Antibody Fv variants against a BolA family transcriptional regulator

The target, a BolA family protein from Robiginitomaculaceae: MGHIASLIKEKLEANFSPSHLEIIDQSHQHAHHAGAKAHAEQHGHAPGSGESHFHVIIVSEKFKGQGLLARHRAVMDVLADVMDGHVHALSLDAKAP

The starting Fv: VH: EVQLVESGGGLVQPGGSLRLSCAASGFTVSYSKMNWVRQAPGKGLEWVGEIKGKGDGDTTHYAESVKGRFTISRDDSKNSLYLQMNSLKTEDTAVYYCARETFIVMRRRLVNTGLDPWGQGTTVTVSS VL: DIVMTQTPLSLSVTPGQPASISCKSSQSLVNSEGNILLNWVLQKPGQSPQRLIYEASNRRSGVPDRFSGSGSGTDFTLKISRVEAEDVGVYYCMQLLELPTFGQGTKLEIK

Folding the sequences together gives this model.
């Protein structure tokens, strides 16, 4: 697990106490995206460098009663510092038990 | 593995009613923003309506062409979306698709990534 | 309602040649967060619609890199650098800034 993935894990565990958490680095699948190139250049990284794209699967009681948008907003708020740096995009499967 | 399957289409007379179903697998419909889109024979795509997820308002919105006649609803126990169509007109003849609205977090933005997946469609024919 | 206007409505292309489709909206598709709420959707013959590009320029996973989208505000373009037989179908632009609306569609055929 890379350094950024470990930070994501720490923040999500601390804020959501998930019963299930999966953090998948998808950077190799997106190395050729125009957005990945622009983001890497803006932040001084080569396109295709690891830990730029993630898919997160998270199950937490804290998502009960929240719709899809609210769950995405909650995760986005928790990961704000991570998303301002190297990470370009994060897709989310956020479920209540 | 995420799938949507529409059903309930058929032949109906003008003024009649029909209820379409959209069964979902691989995600929970009740917390997702869901859409109905239709396509008349030989024509383009036309948005019909949406329902927001529970916790995001649970509200519905409709295209002007169907407002007051069509109602979107969900059944959480069956993980299904419905379109109740009343006072049907010949202009409502179309293939009806359900589709899930998706989002990703992109830097500091919540990005609407459009409709994915789409179901296979169910055909409604309104004629005498 | 936001009106979406596509040109051309029909396009006949020799295999291996480029294709370009224009989409214009009646108002800016950029929201307060800076998101560009323009999608491209492809409907292949006999199939359901499928998402091709989101936020004007981002390809869906599995979409070949010969497809590229560009534009912001009100003017958008979809380009196919080298058209292949599997690219035939009807291409729609779609806005999600307000209640969704589609362009009229552009039918792509192979000569």
């Amino acid at each position: 697990m890379g350094h950024i993935a470990s930070l994501i894990k720490e923040k999500l565990e601390a804020n959501f106490s998930p019963s299930h958490l999966e953090i998948i680095d998808q950077s190799h699948q997106h190395a050729h995206h125009a957005g990945a190139k622009a983001h890497a250049e803006q932040h001084g990284h080569a396109p295709g460098s690891g830990e730029s794209h993630f898919h997160v699967i998270i199950v937490s009681e804290k998502f009960k009663g929240q719709g899809l948008l609210a769950r995405h907003r909650a995760v986005m708020d928790v990961l704000a510092d991570v998303m301002d740096g190297h990470v370009h995009a994060l897709s989310l499967d956020a479920k209540a038990p | 593995e995420v799938q949507l399957v529409e059903s309930g289409g058929g032949l109906v007379q003008p003024g009649g009613s029909l209820r379409l179903s959209c069964a979902a697998s691989g995600f929970t419909v009740s917390y997702s923003k869901m859409n109905w889109v239709r396509q008349a024979p030989g024509k383009g795509l036309e948005w019909v309506g949406e329902i927001k997820g529970k916790g995001d308002g649970d509200t519905t919105h409709y295209a002007e062409s169907v407002k007051g006649r069509f109602t979107i609803s969900r059944d959480d126990s069956k993980n299904s979306l419905y379109l109740q169509m009343n006072s049907l007109k010949t202009e409502d003849t179309a293939v009806y698709y359900c589709a899930r609205e998706t989002f990703i977090v992109m830097r500091r933005r919540l990005v609407n990534t459009g409709l994915d997946p789409w179901g296979q469609g169910t055909t409604v024919t309104v004629s005498s | 309602d936001i009106v979406m206007t596509q040109t051309p409505l029909s396009l006949s292309v020799t295999p291996g040649q480029p294709a370009s489709i224009s989409c214009k909206s009646s108002q800016s598709l950029v929201n307060s967060e800076g998101n560009i709420l323009l999608n491209w959707v492809l409907q292949k013959p006999g199939q359901s619609p499928q998402r091709l590009i989101y936020e004007a320029s981002n390809r869906r996973s599995g979409v070949p890199d010969r497809f590229s989208g560009s534009g912001s505000g009100t003017d958008f373009t979809l380009k196919i650098s080298r058209v292949e037989a599997e690219d035939v179908g009807v291409y729609y632009c779609m806005q999600l800034l307000e209640l969704p609306t589609f362009g009229q569609g552009t039918k792509l055929e192979i000569k």

The site spans the target's helical surface from Leu68 to Asp84, the loop around Gly67 and the strand carrying Leu90. VH makes most of the starting contacts. Binder residues are marked VH or VL, unmarked residues are the target's, and numbering is sequential along each chain. Nothing here is measured: every structure and outcome is computed. Each variant is compared with the baseline, the best design so far.

1. Is it true that VH G55V with VH R109S would leave binding unaffected? No, predicted binding drops sharply, and the baseline stays. VH Gly55 grazes the Gly65 to Gly67 loop, and VH Arg109 grazes Met76. The variant cannot be placed reliably on the target, so contacts cannot show which mutation is responsible.

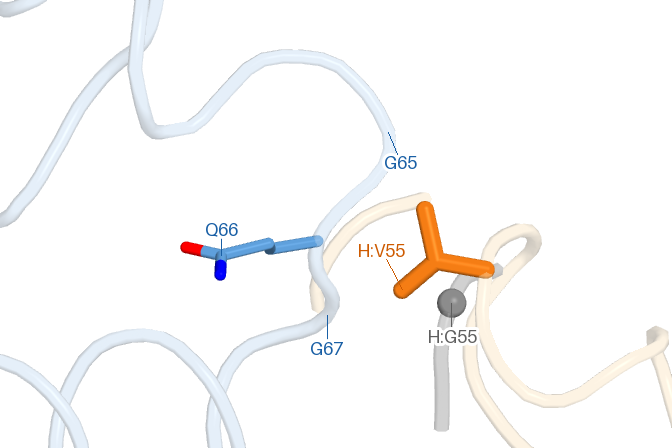
VH G55V laid onto the earlier pose near Gly65, Gln66 and Gly67, with the old residue gray, the new one orange and the target blue. Only one of the repeated predictions is pictured each time, with dashes for its possible hydrogen bonds; a bond that most other predictions lack is treated as absent in the text.

2. May I ask whether VH K33W is bad news for binding? No, it is very good news for predicted binding, and the variant becomes the baseline. VH Lys33 has no steady partner, whereas tryptophan rests against Leu69. This hydrophobic patch probably prefers a nonpolar neighbor to a charged one.

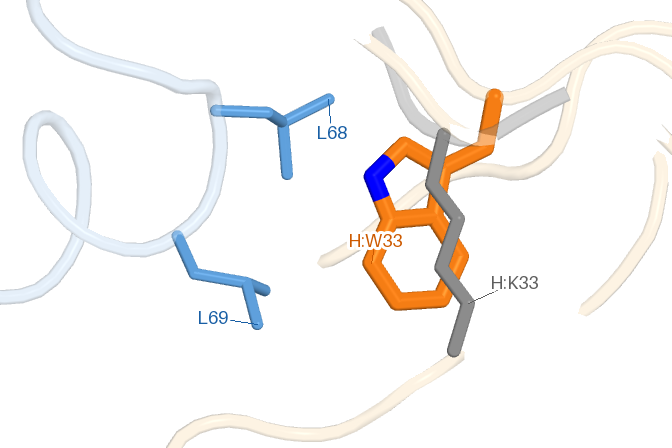
VH K33W beside Leu68 and Leu69.

3. Is the variant with VH I104H and VH R107F worth synthesizing for tighter binding? No, it is predicted to bind far worse and is set aside. In the baseline, VH Ile104 lies against Ser91, and VH Arg107 hydrogen-bonds to the backbone of Met83 and Gly85. Phenylalanine cannot make those side-chain bonds, which may matter, but the variant yields no dependable structure to check.

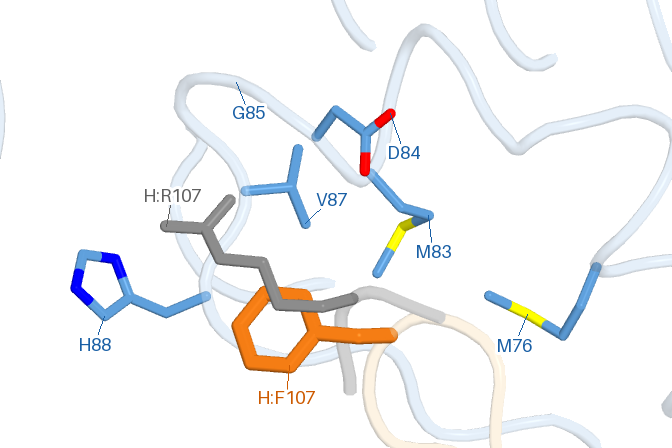
VH R107F near Met83, Asp84 and Gly85.

4. Is binding enhanced by VH I104F with VH L110I? No, predicted binding is essentially unaltered, so neither is kept. VH Phe104 retains Ser91 and adds Ala89, while VH Ile110 retains His72 and Arg73 but loses Leu69. Elsewhere, VH Gly55 gains a backbone hydrogen bond with Gly67, and VH Val105 settles against His72 and Leu90. These hydrophobic swaps seem to rearrange contacts without net benefit.

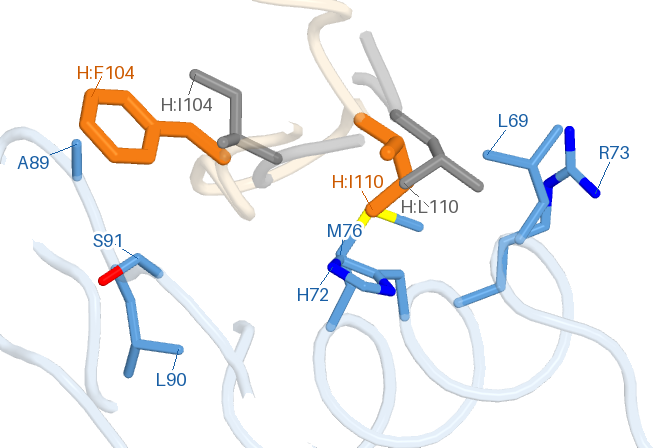
VH L110I and VH I104F with Leu69, His72, Arg73, Ala89 and Ser91.

5. Is the interaction likely to be reinforced by VH G55P with VL E33D? No, it is predicted to be undermined, and the baseline stands. Proline, like glycine, only skims the Gly67 region. VL Glu33 forms a salt bridge with Arg73 that the shorter aspartate lacks. The binder also shifts, bringing VH Tyr31 to Lys95 and taking VH Met106 off Ala89. Either the lost bridge or proline's rigidity could contribute.

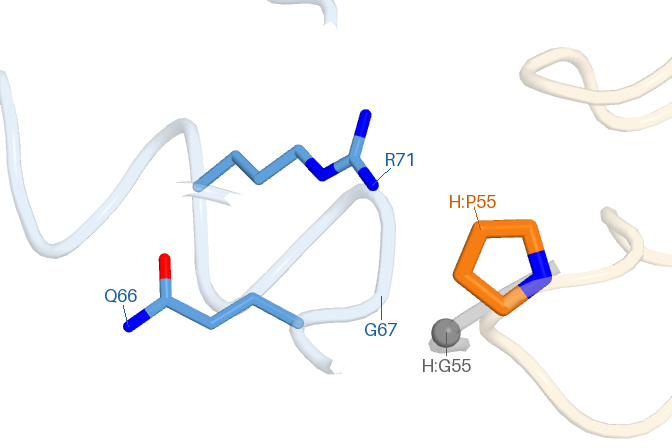
VH G55P near Gln66, Gly67 and Arg71, with the old binder laid onto the new pose.

6. What would you expect from VH G55R with VH R107L? Expect much weaker binding, so both are dropped. In the baseline, VH Gly55 brushes Gly67 and VH Arg107 bonds to the backbone of Met83 and Gly85. Leucine cannot replace those bonds, but with no trustworthy placement for the variant, the cause stays uncertain.

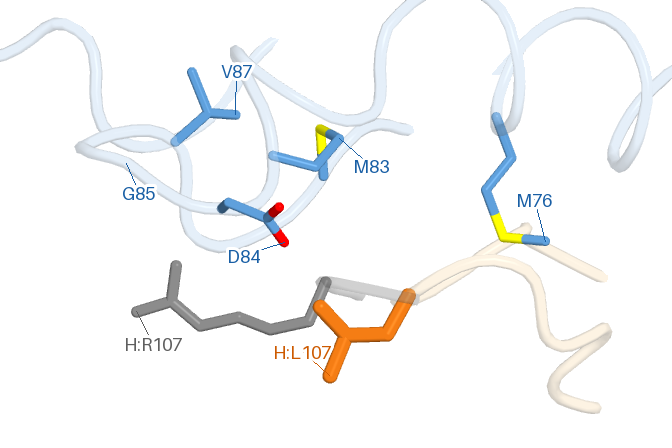
VH R107L laid onto the earlier pose near Met83, Asp84 and Gly85.

7. Is it true that VH V105Y would leave binding unaffected? No, computed binding falls steeply, and valine stays. Both side chains touch Met76 and Met83, and both residues share a backbone hydrogen bond with Leu90. Nearby, VH Leu110 trades Arg73 for Met76. The contacts hardly explain so large a loss, though tyrosine may be too bulky or polar for this hydrophobic pocket.

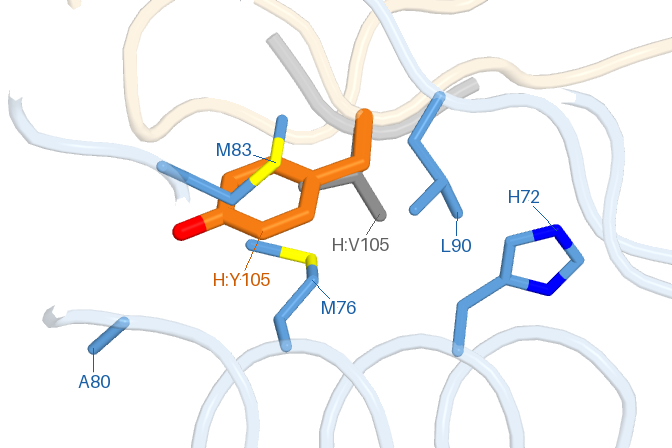
VH V105Y among His72, Met76, Met83 and Leu90.

8. Are VH Y31W and VH V105I together bad news for binding? No, predicted binding improves, and both enter the baseline. VH Tyr31 contacts Gln66 and Arg71, whereas tryptophan lies along Gly65, Gln66 and Gly67. VH Ile105 keeps valine's contacts and adds packing with His72, Val75 and Leu90. One extra carbon plausibly fills the pocket better, although neither mutation is tested alone.

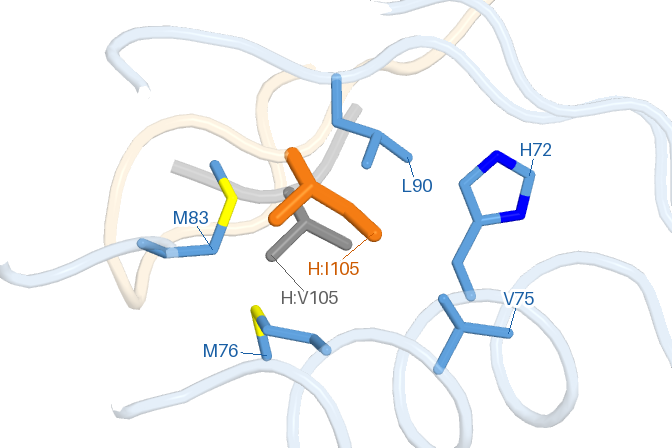
VH V105I among His72, Val75, Met76, Met83 and Leu90.

9. Is the variant with VH G53D and VH L110I worth synthesizing for tighter binding? Yes, it is predicted to bind better and becomes the baseline. VH Gly53 has no steady contact, but aspartate nestles against Gly67 and Leu68, hydrogen-bonds to the Leu68 backbone and forms a salt bridge with Arg71. VH Ile110 exchanges Leu69 for Met76. VH Trp31 leaves Gly65 and Gln66 for Lys95 and bonds through its backbone to Arg71, while VH Thr28 bonds to Lys95 and VH Asp56 loses packing with Leu68. The new charge pair is a plausible cause, but the gain belongs to both mutations together.

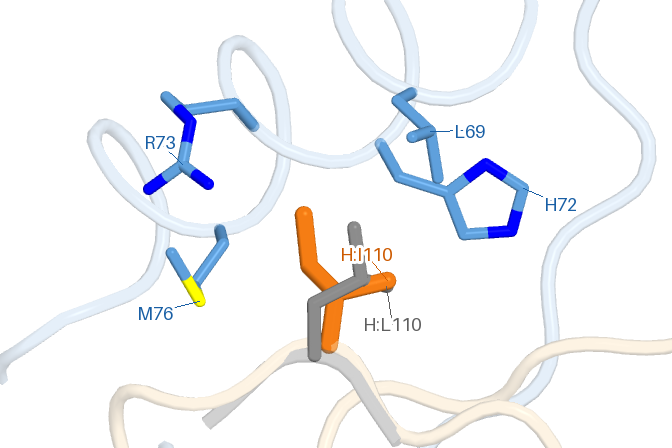
VH L110I beside Leu69, His72, Arg73 and Met76.

10. Is binding enhanced by VH I105W with VL E33D? No, modelled binding is diminished, and neither is kept. Tryptophan preserves isoleucine's contacts with Met76, Met83 and Leu90 but loses His72. VH Phe103 also leaves His72, and VL Ser61 loses its bond to the Gln29 backbone. VL position 33 has no steady contact before or after, so crowding by the large ring seems the likelier explanation.

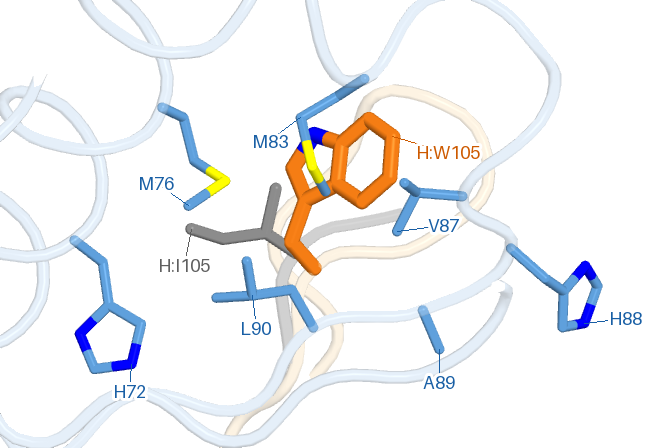
VH I105W with His72, Met76, Met83 and Leu90.

11. Is the interaction likely to be reinforced by VH R108M with VH I110Y? No, it is predicted to weaken, and the baseline holds. VH Arg108 leans on Ala80 and forms a salt bridge with Asp84, whereas methionine only grazes Met76 and Ala80. VH Tyr110 adds Leu69 to isoleucine's contacts, VH Gly55 gains a backbone bond with Gly67, and VH Met106 loses Ala89. The added contacts may fail to repay the lost charge pair.

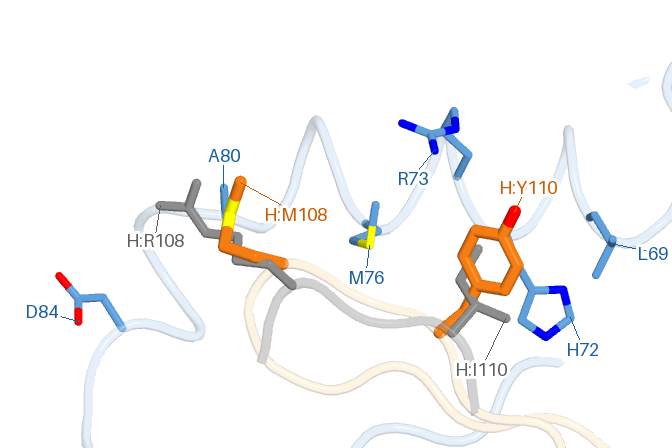
VH I110Y and VH R108M with Leu69, His72, Arg73, Met76, Ala80 and Asp84.

12. What would you expect from VH G55A with VH R109K? Expect roughly unchanged binding, so the baseline stays. Alanine turns glycine's glancing contact into packing against Gly65 and Gln66, while lysine, like arginine, merely brushes Met76. Both modest changes appear tolerated.

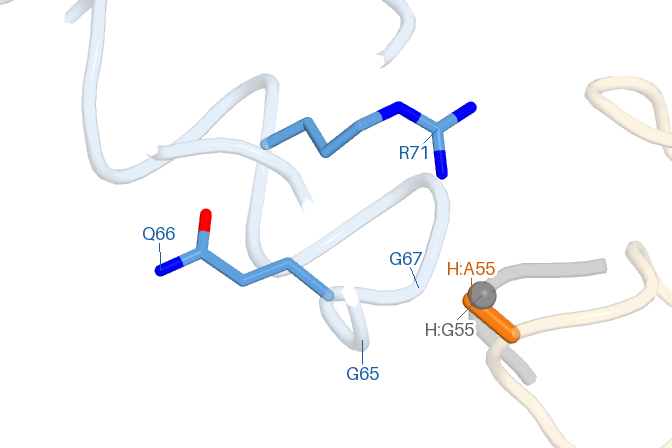
VH G55A near Gly65, Gln66, Gly67 and Arg71.

13. Is it true that VL R59G would leave binding unaffected? Yes, predicted binding is essentially unaffected, and the mutation is not kept. Arginine only skims His33 and Ala34, while glycine makes a backbone hydrogen bond to His33. The arginine side chain probably contributes little.

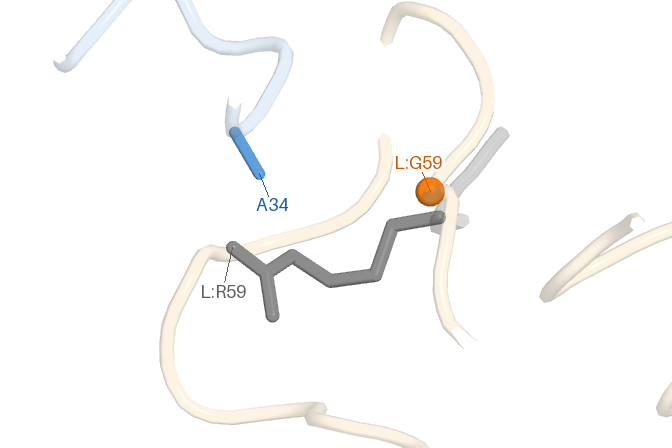
VL R59G near Ala34.

14. Is VH W33V bad news for binding? No, the prediction is neither good nor bad, and tryptophan stays. It lies against Leu68 and Leu69, whereas valine scarcely reaches Leu68. This suggests that the gain from VH K33W owes more to removing lysine than to adding a large ring.

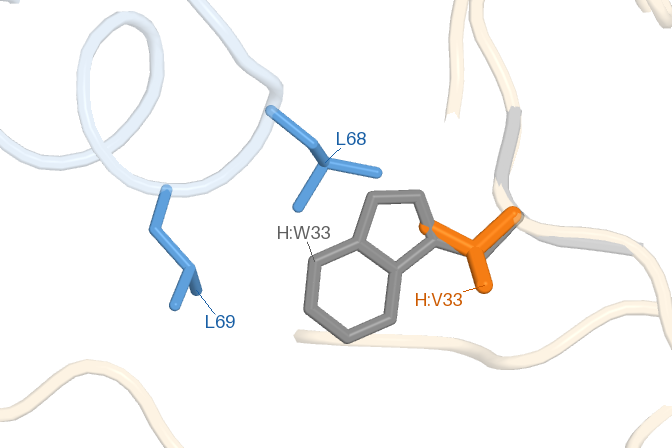
VH W33V beside Leu68 and Leu69.

15. Is the variant with VH D53H and VH R108Y worth synthesizing for tighter binding? No, it is predicted to bind worse and is set aside. VH His53 touches Gly67, Leu68 and Arg71 but lacks aspartate's hydrogen bond and salt bridge. VH Tyr108 replaces arginine's bridge to Asp84 with a hydrogen bond, although VH Arg107 takes up that bridge. VH Trp31 loses its bond to Arg71, and VH Met106 leaves Ala89. Poorer charge matching is a reasonable inference, with neither mutation isolated.

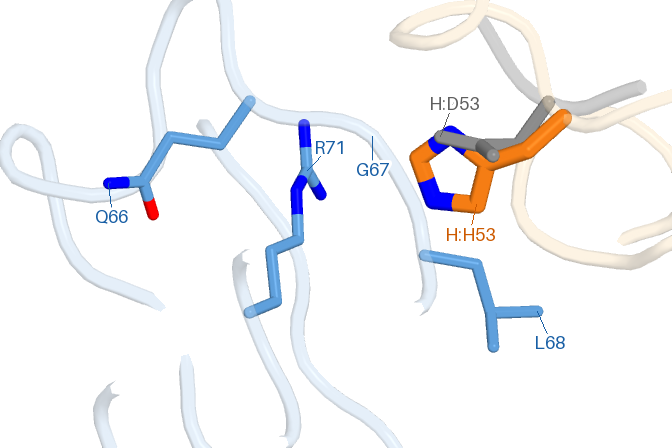
VH D53H with Gln66, Gly67, Leu68 and Arg71.

The best design overall is variant 9, which carries VH Y31W, K33W, G53D, V105I and L110I. It is predicted to bind far better than the start, and its interface is modelled with confidence.

Its sequence: VH: EVQLVESGGGLVQPGGSLRLSCAASGFTVSWSWMNWVRQAPGKGLEWVGEIKDKGDGDTTHYAESVKGRFTISRDDSKNSLYLQMNSLKTEDTAVYYCARETFIIMRRRIVNTGLDPWGQGTTVTVSS VL: DIVMTQTPLSLSVTPGQPASISCKSSQSLVNSEGNILLNWVLQKPGQSPQRLIYEASNRRSGVPDRFSGSGSGTDFTLKISRVEAEDVGVYYCMQLLELPTFGQGTKLEIK

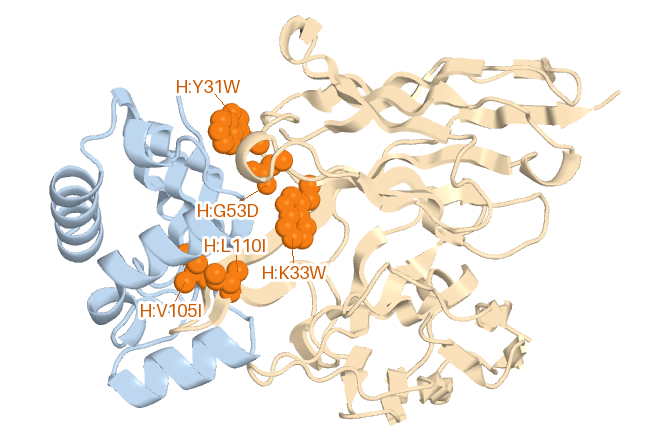
The final complex, with the target pale blue, the binder pale orange and side chains that differ from the start as orange spheres.

What does this target want from a binder? The predictions favor a hydrophobic center flanked by matched charges. At the center, VH position 105 suits a branched aliphatic residue such as isoleucine, set among His72, Met76 and Met83 with its backbone paired to Leu90. VH Phe103 and VH Ile110 cover the adjoining helix, and VH position 33 suits a nonpolar side chain, large or small, beside Leu68 and Leu69.

On the flanks, the predictions favor VH Asp53 facing Arg71, VH Arg108 facing Asp84, VH Arg107 bonding to the nearby target backbone, and VH Trp31 against Arg71 and Lys95, though these preferences rest on paired mutations.

They disfavor lysine at VH 33 and large aromatics at VH 105. Less certainly, they also disfavor removing the flanking charges, or placing valine, proline or arginine at VH 55, where glycine and alanine are both accommodated.